# Side-chain changes in a minibinder for NifT

The target is the nitrogen fixation protein NifT: MAKVMLTQRGEEIKFYIAKKDMEEVIESVEIDGETYGGEVLLKNGDRWYFDPIPKKFPADVVAKRVGE

The starting binder is a 93-residue miniprotein: SRYLRAALEELRRRMEGVLEDLKAEMDRKGRYDLREMLRRLDKHFRYVLIFVLHMPGLSPEDKRRILEAYEEWKRRFEEEARRFVREGERRHQ

Computed backbone of the complex, before any changes:
């Protein structure tokens, strides 16, 4: 489980974990509508999951790497 | 305004949290690397700033004042980081 900041830069949504010194761009997300989340594919190929939130950025979420 | 005050409180809170988390990590590892600490602080502080600048109700003047506070607090927290590393290195000699 990790605390993640989701920020919007243009059309890209950044996926940032300070404690891991990790920043990536979200490639695709399972749920993208009134809410945003579920399984997320990052551009580096990693997959994460967070419970869907209202689609409003910036946002804090708690995410888990899929397969952990 | 109440929006500006809330944003400034959030900025300081998040910046302090970043510093405290890094201190705890370095104490746990028993390793004190100033260059790495300052690099990570700068990176995370910039993400915090972006987050705060997009909070609701902020005028352009509010954002300018937030940037001013950010630079002042960044300077102070970086100085605190330097003191922390010196103290940590002394304890682990």
């Amino acid at each position: 489980m990790a605390k993640v900041m989701l920020t919007q830069r243009g059309e890209e949504i950044k996926f940032y974990i300070a404690k891991k010194d990790m920043e990536e761009v979200i490639e695709s997300v399972e749920i993208d509508g009134e809410t945003y989340g579920g399984e997320v594919l990052l551009k580096n190929g990693d997959r994460w999951y967070f419970d869907p939130i209202p689609k409003k950025f910036p946002a804090d979420v708690v995410a888990k790497r899929v397969g952990e | 305004s109440r929006y500006l005050r809330a944003a400034l409180e959030e900025l300081r809170r998040r910046m302090e949290g970043v510093l405290e988390d890094l201190k705890a990590e370095m104490d746990r590892k028993g390793r004190y690397d100033l260059r790495e600490m300052l690099r990570r602080l700068d990176k995370h502080f910039r993400y915090v700033l972006i987050f705060v600048l997009h909070m609701p109700g902020l005028s352009p003047e509010d954002k300018r004042r937030i940037l001013e506070a950010y630079e002042e607090w960044k300077r102070r927290f970086e100085e605190e980081a330097r003191r922390f590393v010196r103290e940590g290195e002394r304890r682990h000699q």

All structures and effects here are computed predictions, and no binding has been measured.

## 1. R39M

With R39M, in the binder's second helix, predicted binding is weaker. Neither the starting design nor the variant docks convincingly, so no contact can explain the change. The starting design remains the parent sequence.

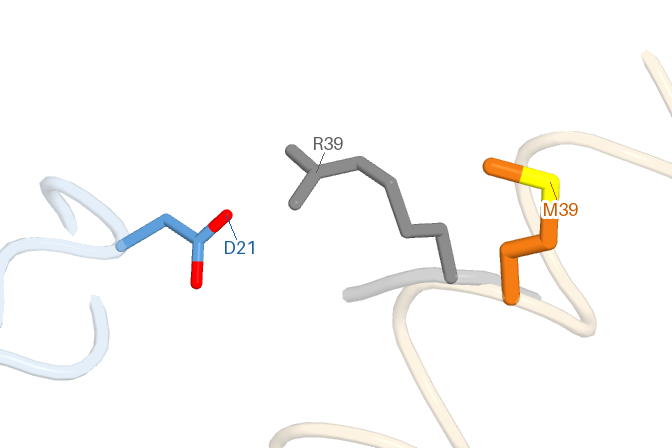
R39M near target Asp21, with the old side chain gray, the new one orange and target residues blue. In every panel, a dashed line is a polar contact in that particular model; the discussion ignores those that don't recur across predictions.

## 2. F51I

F51I, further along that helix, greatly increases predicted affinity and is carried forward. A well-defined complex appears, with Ile51 resting against target Pro58. A compact, branched hydrocarbon may fit beside the proline where an aromatic ring does not.

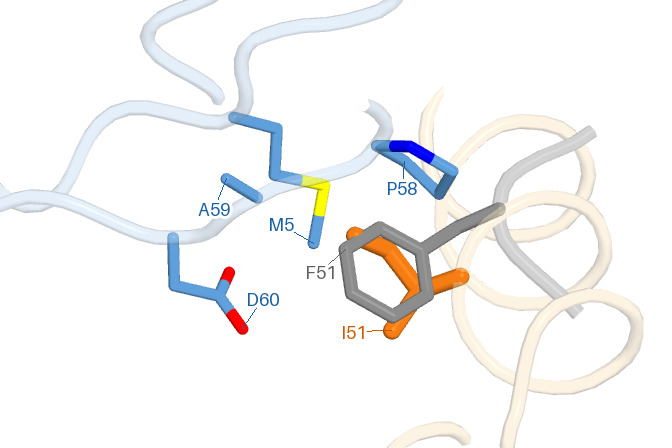
F51I with target Met5, Pro58, Ala59 and Asp60.

## 3. Y47F

Predicted binding is much weaker with Y47F. In the parent sequence, Tyr47 of helix 2 lies against target Met5, Thr7, Tyr16 and Glu23, and hydrogen-bonds to Glu23. Phenylalanine lacks only the hydroxyl, yet the binder no longer docks reliably, suggesting that this bond helps fix its position.

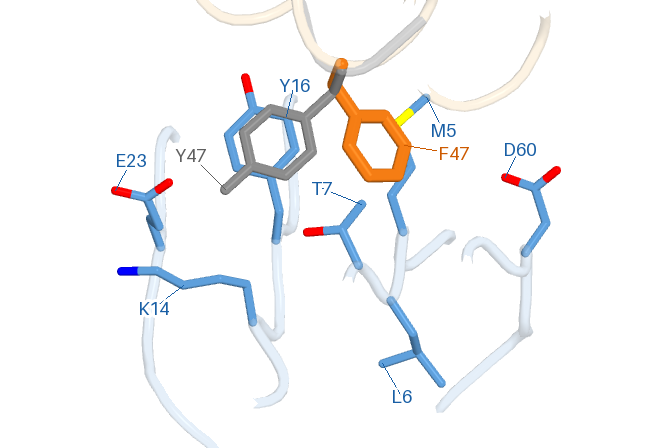
Y47F overlaid on the parent's pose, with target residues including Met5, Thr7, Tyr16 and Glu23.

## 4. R39G and K43I

Together, R39G and K43I sharply decrease predicted affinity. Both remove helix 2 salt bridges: Arg39 pairs with target Asp21, and Lys43 with target Glu23 while also leaning on target Tyr16. Docking becomes uncertain. Either lost charge could be responsible, and glycine may also loosen the helix.

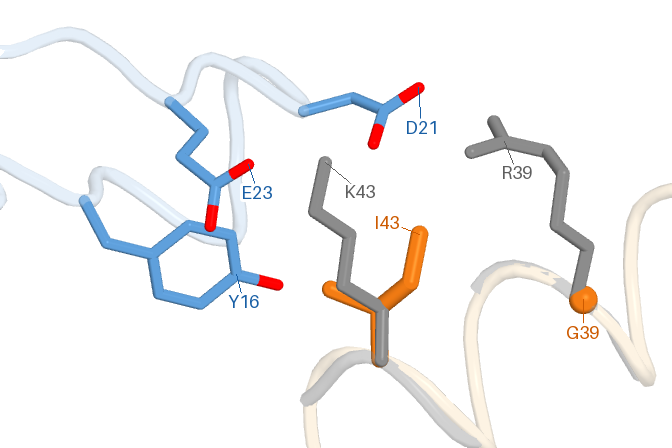
R39G and K43I overlaid on the parent's pose, with target Tyr16, Asp21 and Glu23.

## 5. A6E and I51Y

A6E and I51Y make predicted binding far weaker, leaving no dependable complex. Ala6, in helix 1, has no consistent contact with NifT, whereas Ile51 meets target Pro58. The return of an aromatic ring at 51 is the likelier cause, although the pair does not isolate it.

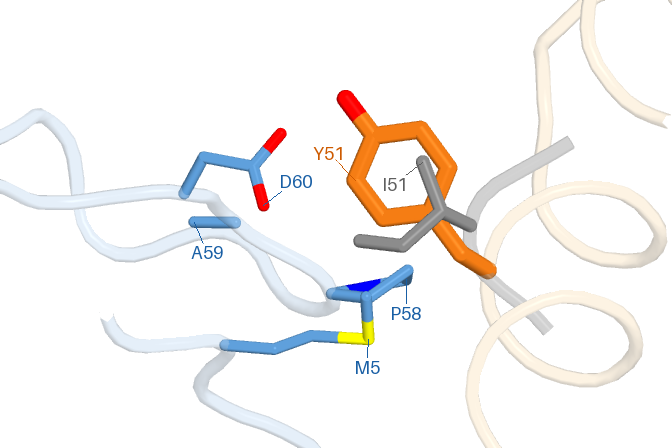
I51Y with target Met5, Pro58, Ala59 and Asp60.

## 6. Y47W

Predicted affinity decreases steeply with Y47W, and the binder loses its defined placement. Tryptophan can donate a hydrogen bond, but from a different point on a larger ring system. It probably cannot reproduce both tyrosine's packing and its link to target Glu23.

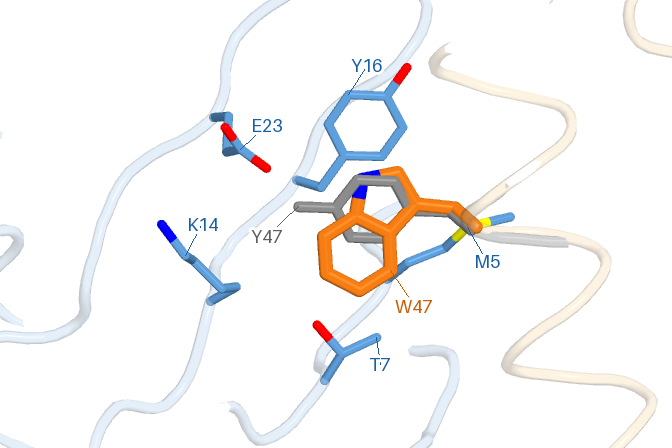
Y47W overlaid on the parent's pose, with target Met5, Thr7, Lys14, Tyr16 and Glu23.

## 7. E36K and R39K

Combining E36K with R39K gives much weaker predicted binding. On helix 2, Glu36 puts a negative charge near target Asp21, while Arg39 forms a salt bridge with it. Two lysines might seem a better match, yet no reliable complex forms. Arginine's reach and forked tip may matter, or Glu36 may help position it.

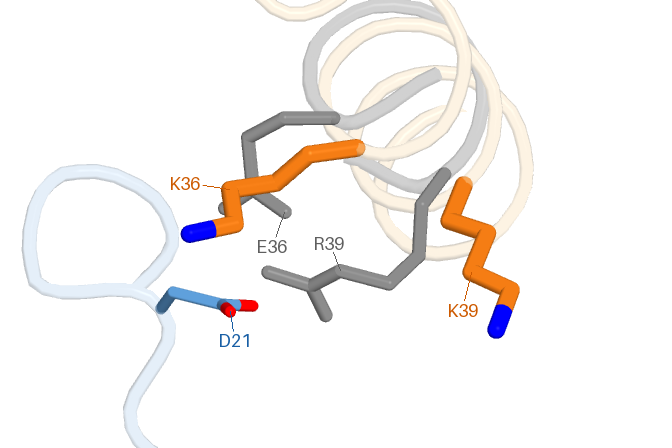
E36K and R39K with target Asp21.

## 8. I50D

I50D makes predicted binding much stronger and joins the parent sequence. Ile50, in helix 2, simply lies against target Pro58. Aspartate keeps that contact and adds a hydrogen bond to target Thr7. The threonine hydroxyl offers a polar partner that isoleucine cannot use, which plausibly explains the gain.

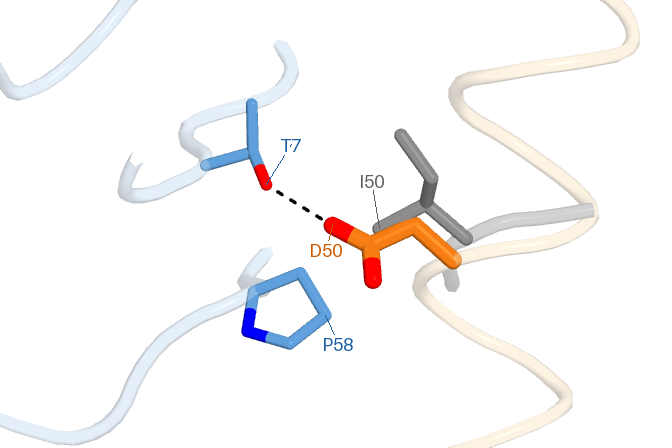
I50D with target Thr7 and Pro58.

## 9. R14H and I51V

The pair R14H and I51V decreases predicted affinity by a wide margin, and docking becomes unreliable. Arg14 reaches from helix 1 to form a salt bridge with target Asp60, and Ile51 now touches both target Met5 and Pro58. Histidine is shorter and mostly neutral, and valine is one carbon smaller, so either mutation could undo a useful contact.

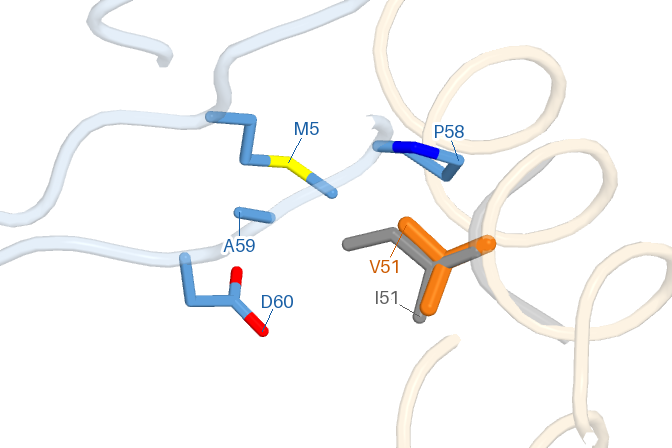
I51V overlaid on the parent's pose, with target Met5, Pro58, Ala59 and Asp60.

## 10. V48N

Under V48N, predicted binding is far weaker. Val48 only grazes target Met5, but replacing it leaves the complex poorly defined. So light a contact hardly explains this alone. A polar amide may sit badly beside methionine or disturb the packing of helix 2 within the binder.

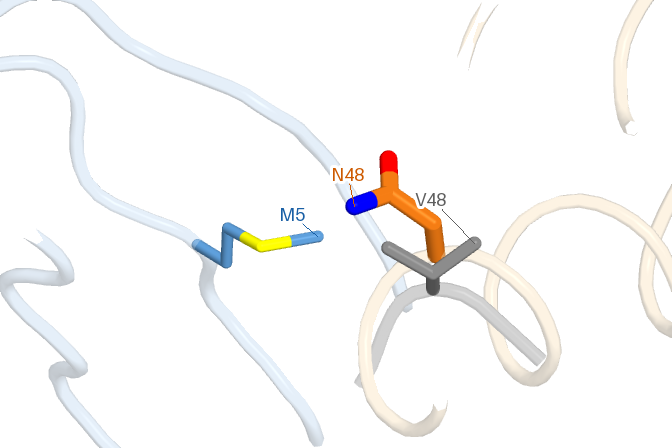
V48N with target Met5.

## 11. R40A

R40A causes a large decrease in predicted affinity. From helix 2, Arg40 hydrogen-bonds to the backbone of target Ala18 and rests against target Asp21. Alanine is too short for either interaction, which may be why the binder no longer settles in one place.

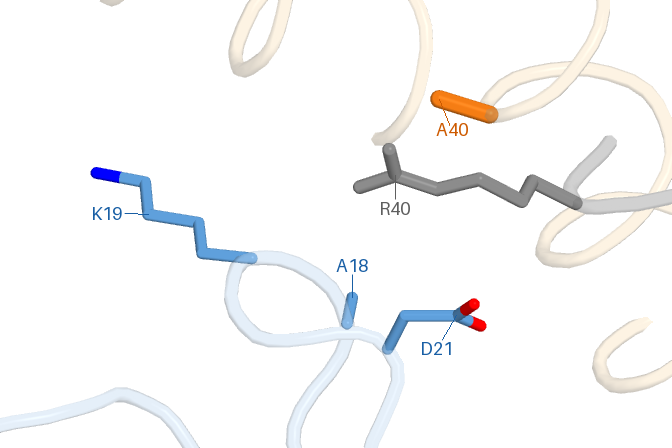
R40A with target Ala18, Lys19 and Asp21.

## 12. V18Q and A24E

Predicted binding is stronger with V18Q and A24E, and both are kept. Neither of these helix 1 positions previously holds a contact with NifT. Gln18 now brushes target Ala18, while Glu24 remains uninvolved. Elsewhere, binder Val48 settles against target Met5, and binder Arg40 loses its hydrogen bond to the target backbone, so that bond appears dispensable. The benefit may be indirect and cannot be assigned to either mutation.

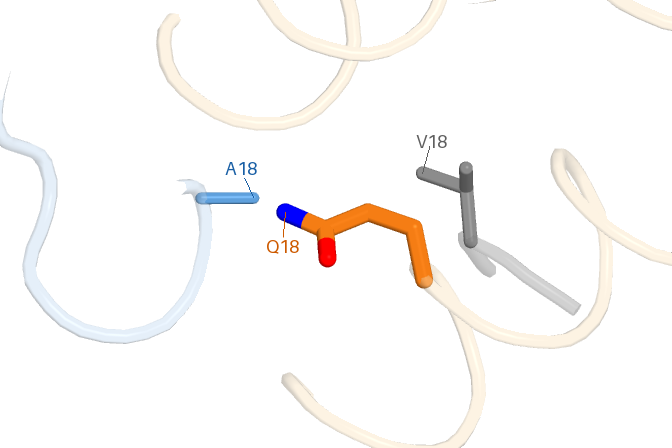
V18Q with target Ala18.

## 13. Y47R and I51Y

When Y47R accompanies I51Y, predicted affinity decreases greatly. The binder still docks, and Arg47 forms a salt bridge with target Glu23 and touches Tyr16. However, it gives up tyrosine's packing on target Met5, Thr7 and Lys14 and approaches the like charge of target Arg9.

Tyr51 extends isoleucine's contacts to target Thr7, Ala59 and Asp60, hydrogen-bonding to the last. Meanwhile, binder Lys43 switches from target Glu23 to Asp21, and binder His44 changes how it hydrogen-bonds to target Tyr16. The new bonds apparently fail to offset the disturbed core, though either mutation may be the cause.

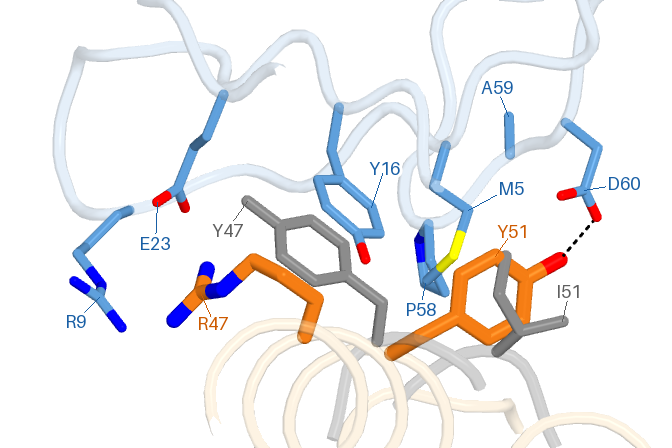
Y47R and I51Y with target Met5, Arg9, Tyr16, Glu23, Pro58, Ala59 and Asp60.

## 14. M55R and V85A

M55R and V85A increase predicted affinity, and both enter the parent sequence. Position 55, in a loop, and position 85, in helix 3, make no lasting contact with NifT before or after. The only new feature places binder Glu10 near the similarly charged target Asp60, so the contacts do not explain the gain.

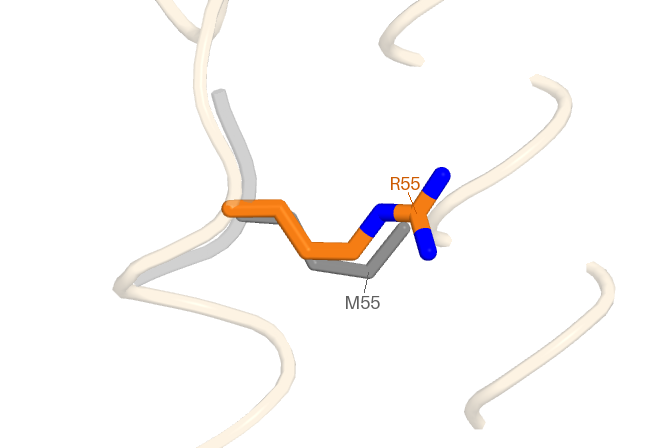
M55R, with no target residue close enough to be drawn.

## 15. D50W

D50W yields much weaker predicted binding. Tryptophan spreads across target Thr7, Arg9 and Pro58, but the hydrogen bond to Thr7 disappears, and binder His44 stops packing against target Tyr16. Together with step 8, this suggests that a small hydrogen-bond acceptor suits the site better than nonpolar bulk.

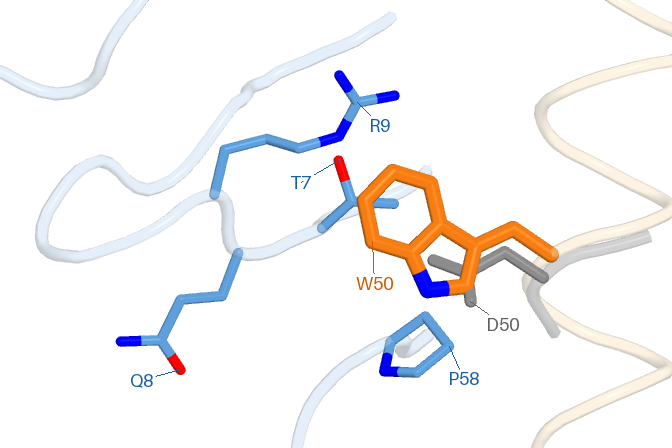
D50W with target Thr7, Gln8, Arg9 and Pro58.

## 16. R40M and K43N

With R40M and K43N, predicted affinity decreases drastically and no clear docking remains. Methionine removes the positive charge that Arg40 holds against target Asp21. Asparagine lacks the charge for Lys43's salt bridge to target Glu23 and is shorter, which may cost the contact with target Tyr16. Their separate effects are unknown.

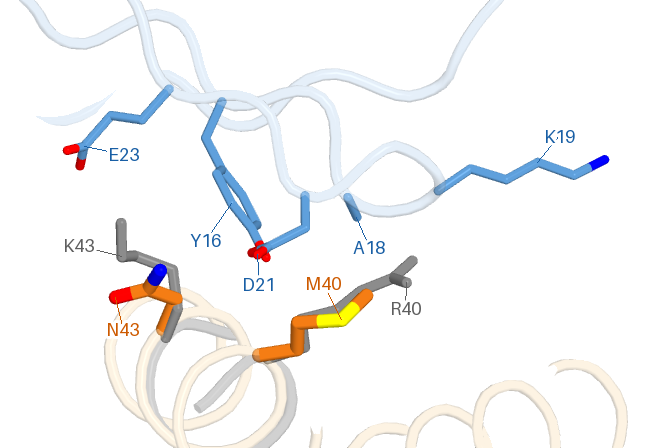
R40M and K43N with target Tyr16, Ala18, Lys19, Asp21 and Glu23.

## What NifT asks of a binder

The best design comes from step 14 and carries V18Q, A24E, I50D, F51I, M55R and V85A. It docks convincingly, and its predicted binding is far stronger than at the start.

Its sequence is: SRYLRAALEELRRRMEGQLEDLKEEMDRKGRYDLREMLRRLDKHFRYVLDIVLHRPGLSPEDKRRILEAYEEWKRRFEEEARRFAREGERRHQ

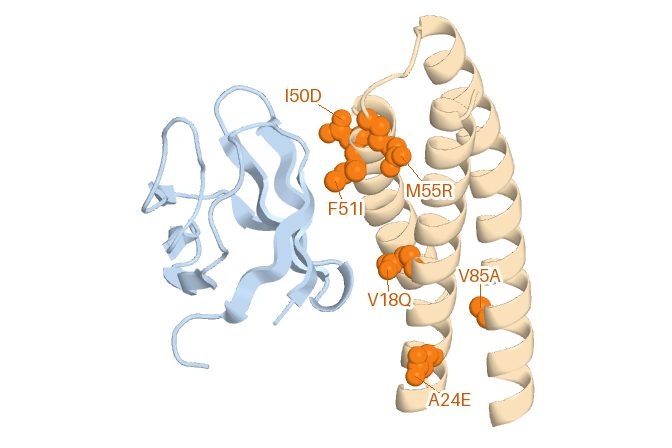
The final complex, with the target pale blue, the binder pale orange and side chains that differ from the start as orange spheres.

The predictions favor an interface carried by helix 2. At its center, binder Tyr47 covers NifT's strands and hydrogen-bonds to target Glu23, beside binder His44 on target Met5, Tyr16 and Ala18. Modest nonpolar side chains suit positions 48 and 51, with valine against target Met5 and isoleucine against Met5 and Pro58. Position 50 prefers a small acceptor, aspartate, for target Thr7. Binder His54 also packs against target Pro58, though neither histidine is varied here.

Around this core, the predictions favor long, positive side chains facing NifT's acids: Arg39 and Arg40 at target Asp21, Lys43 at target Glu23, and Arg14 at target Asp60. Among these, only Arg40 is changed alone in a docked design.

They disfavor replacing Tyr47 even with another aromatic, placing an aromatic ring at 51, using a bulky hydrophobe at 50 or a polar amide at 48, and stripping away the surrounding positive charges.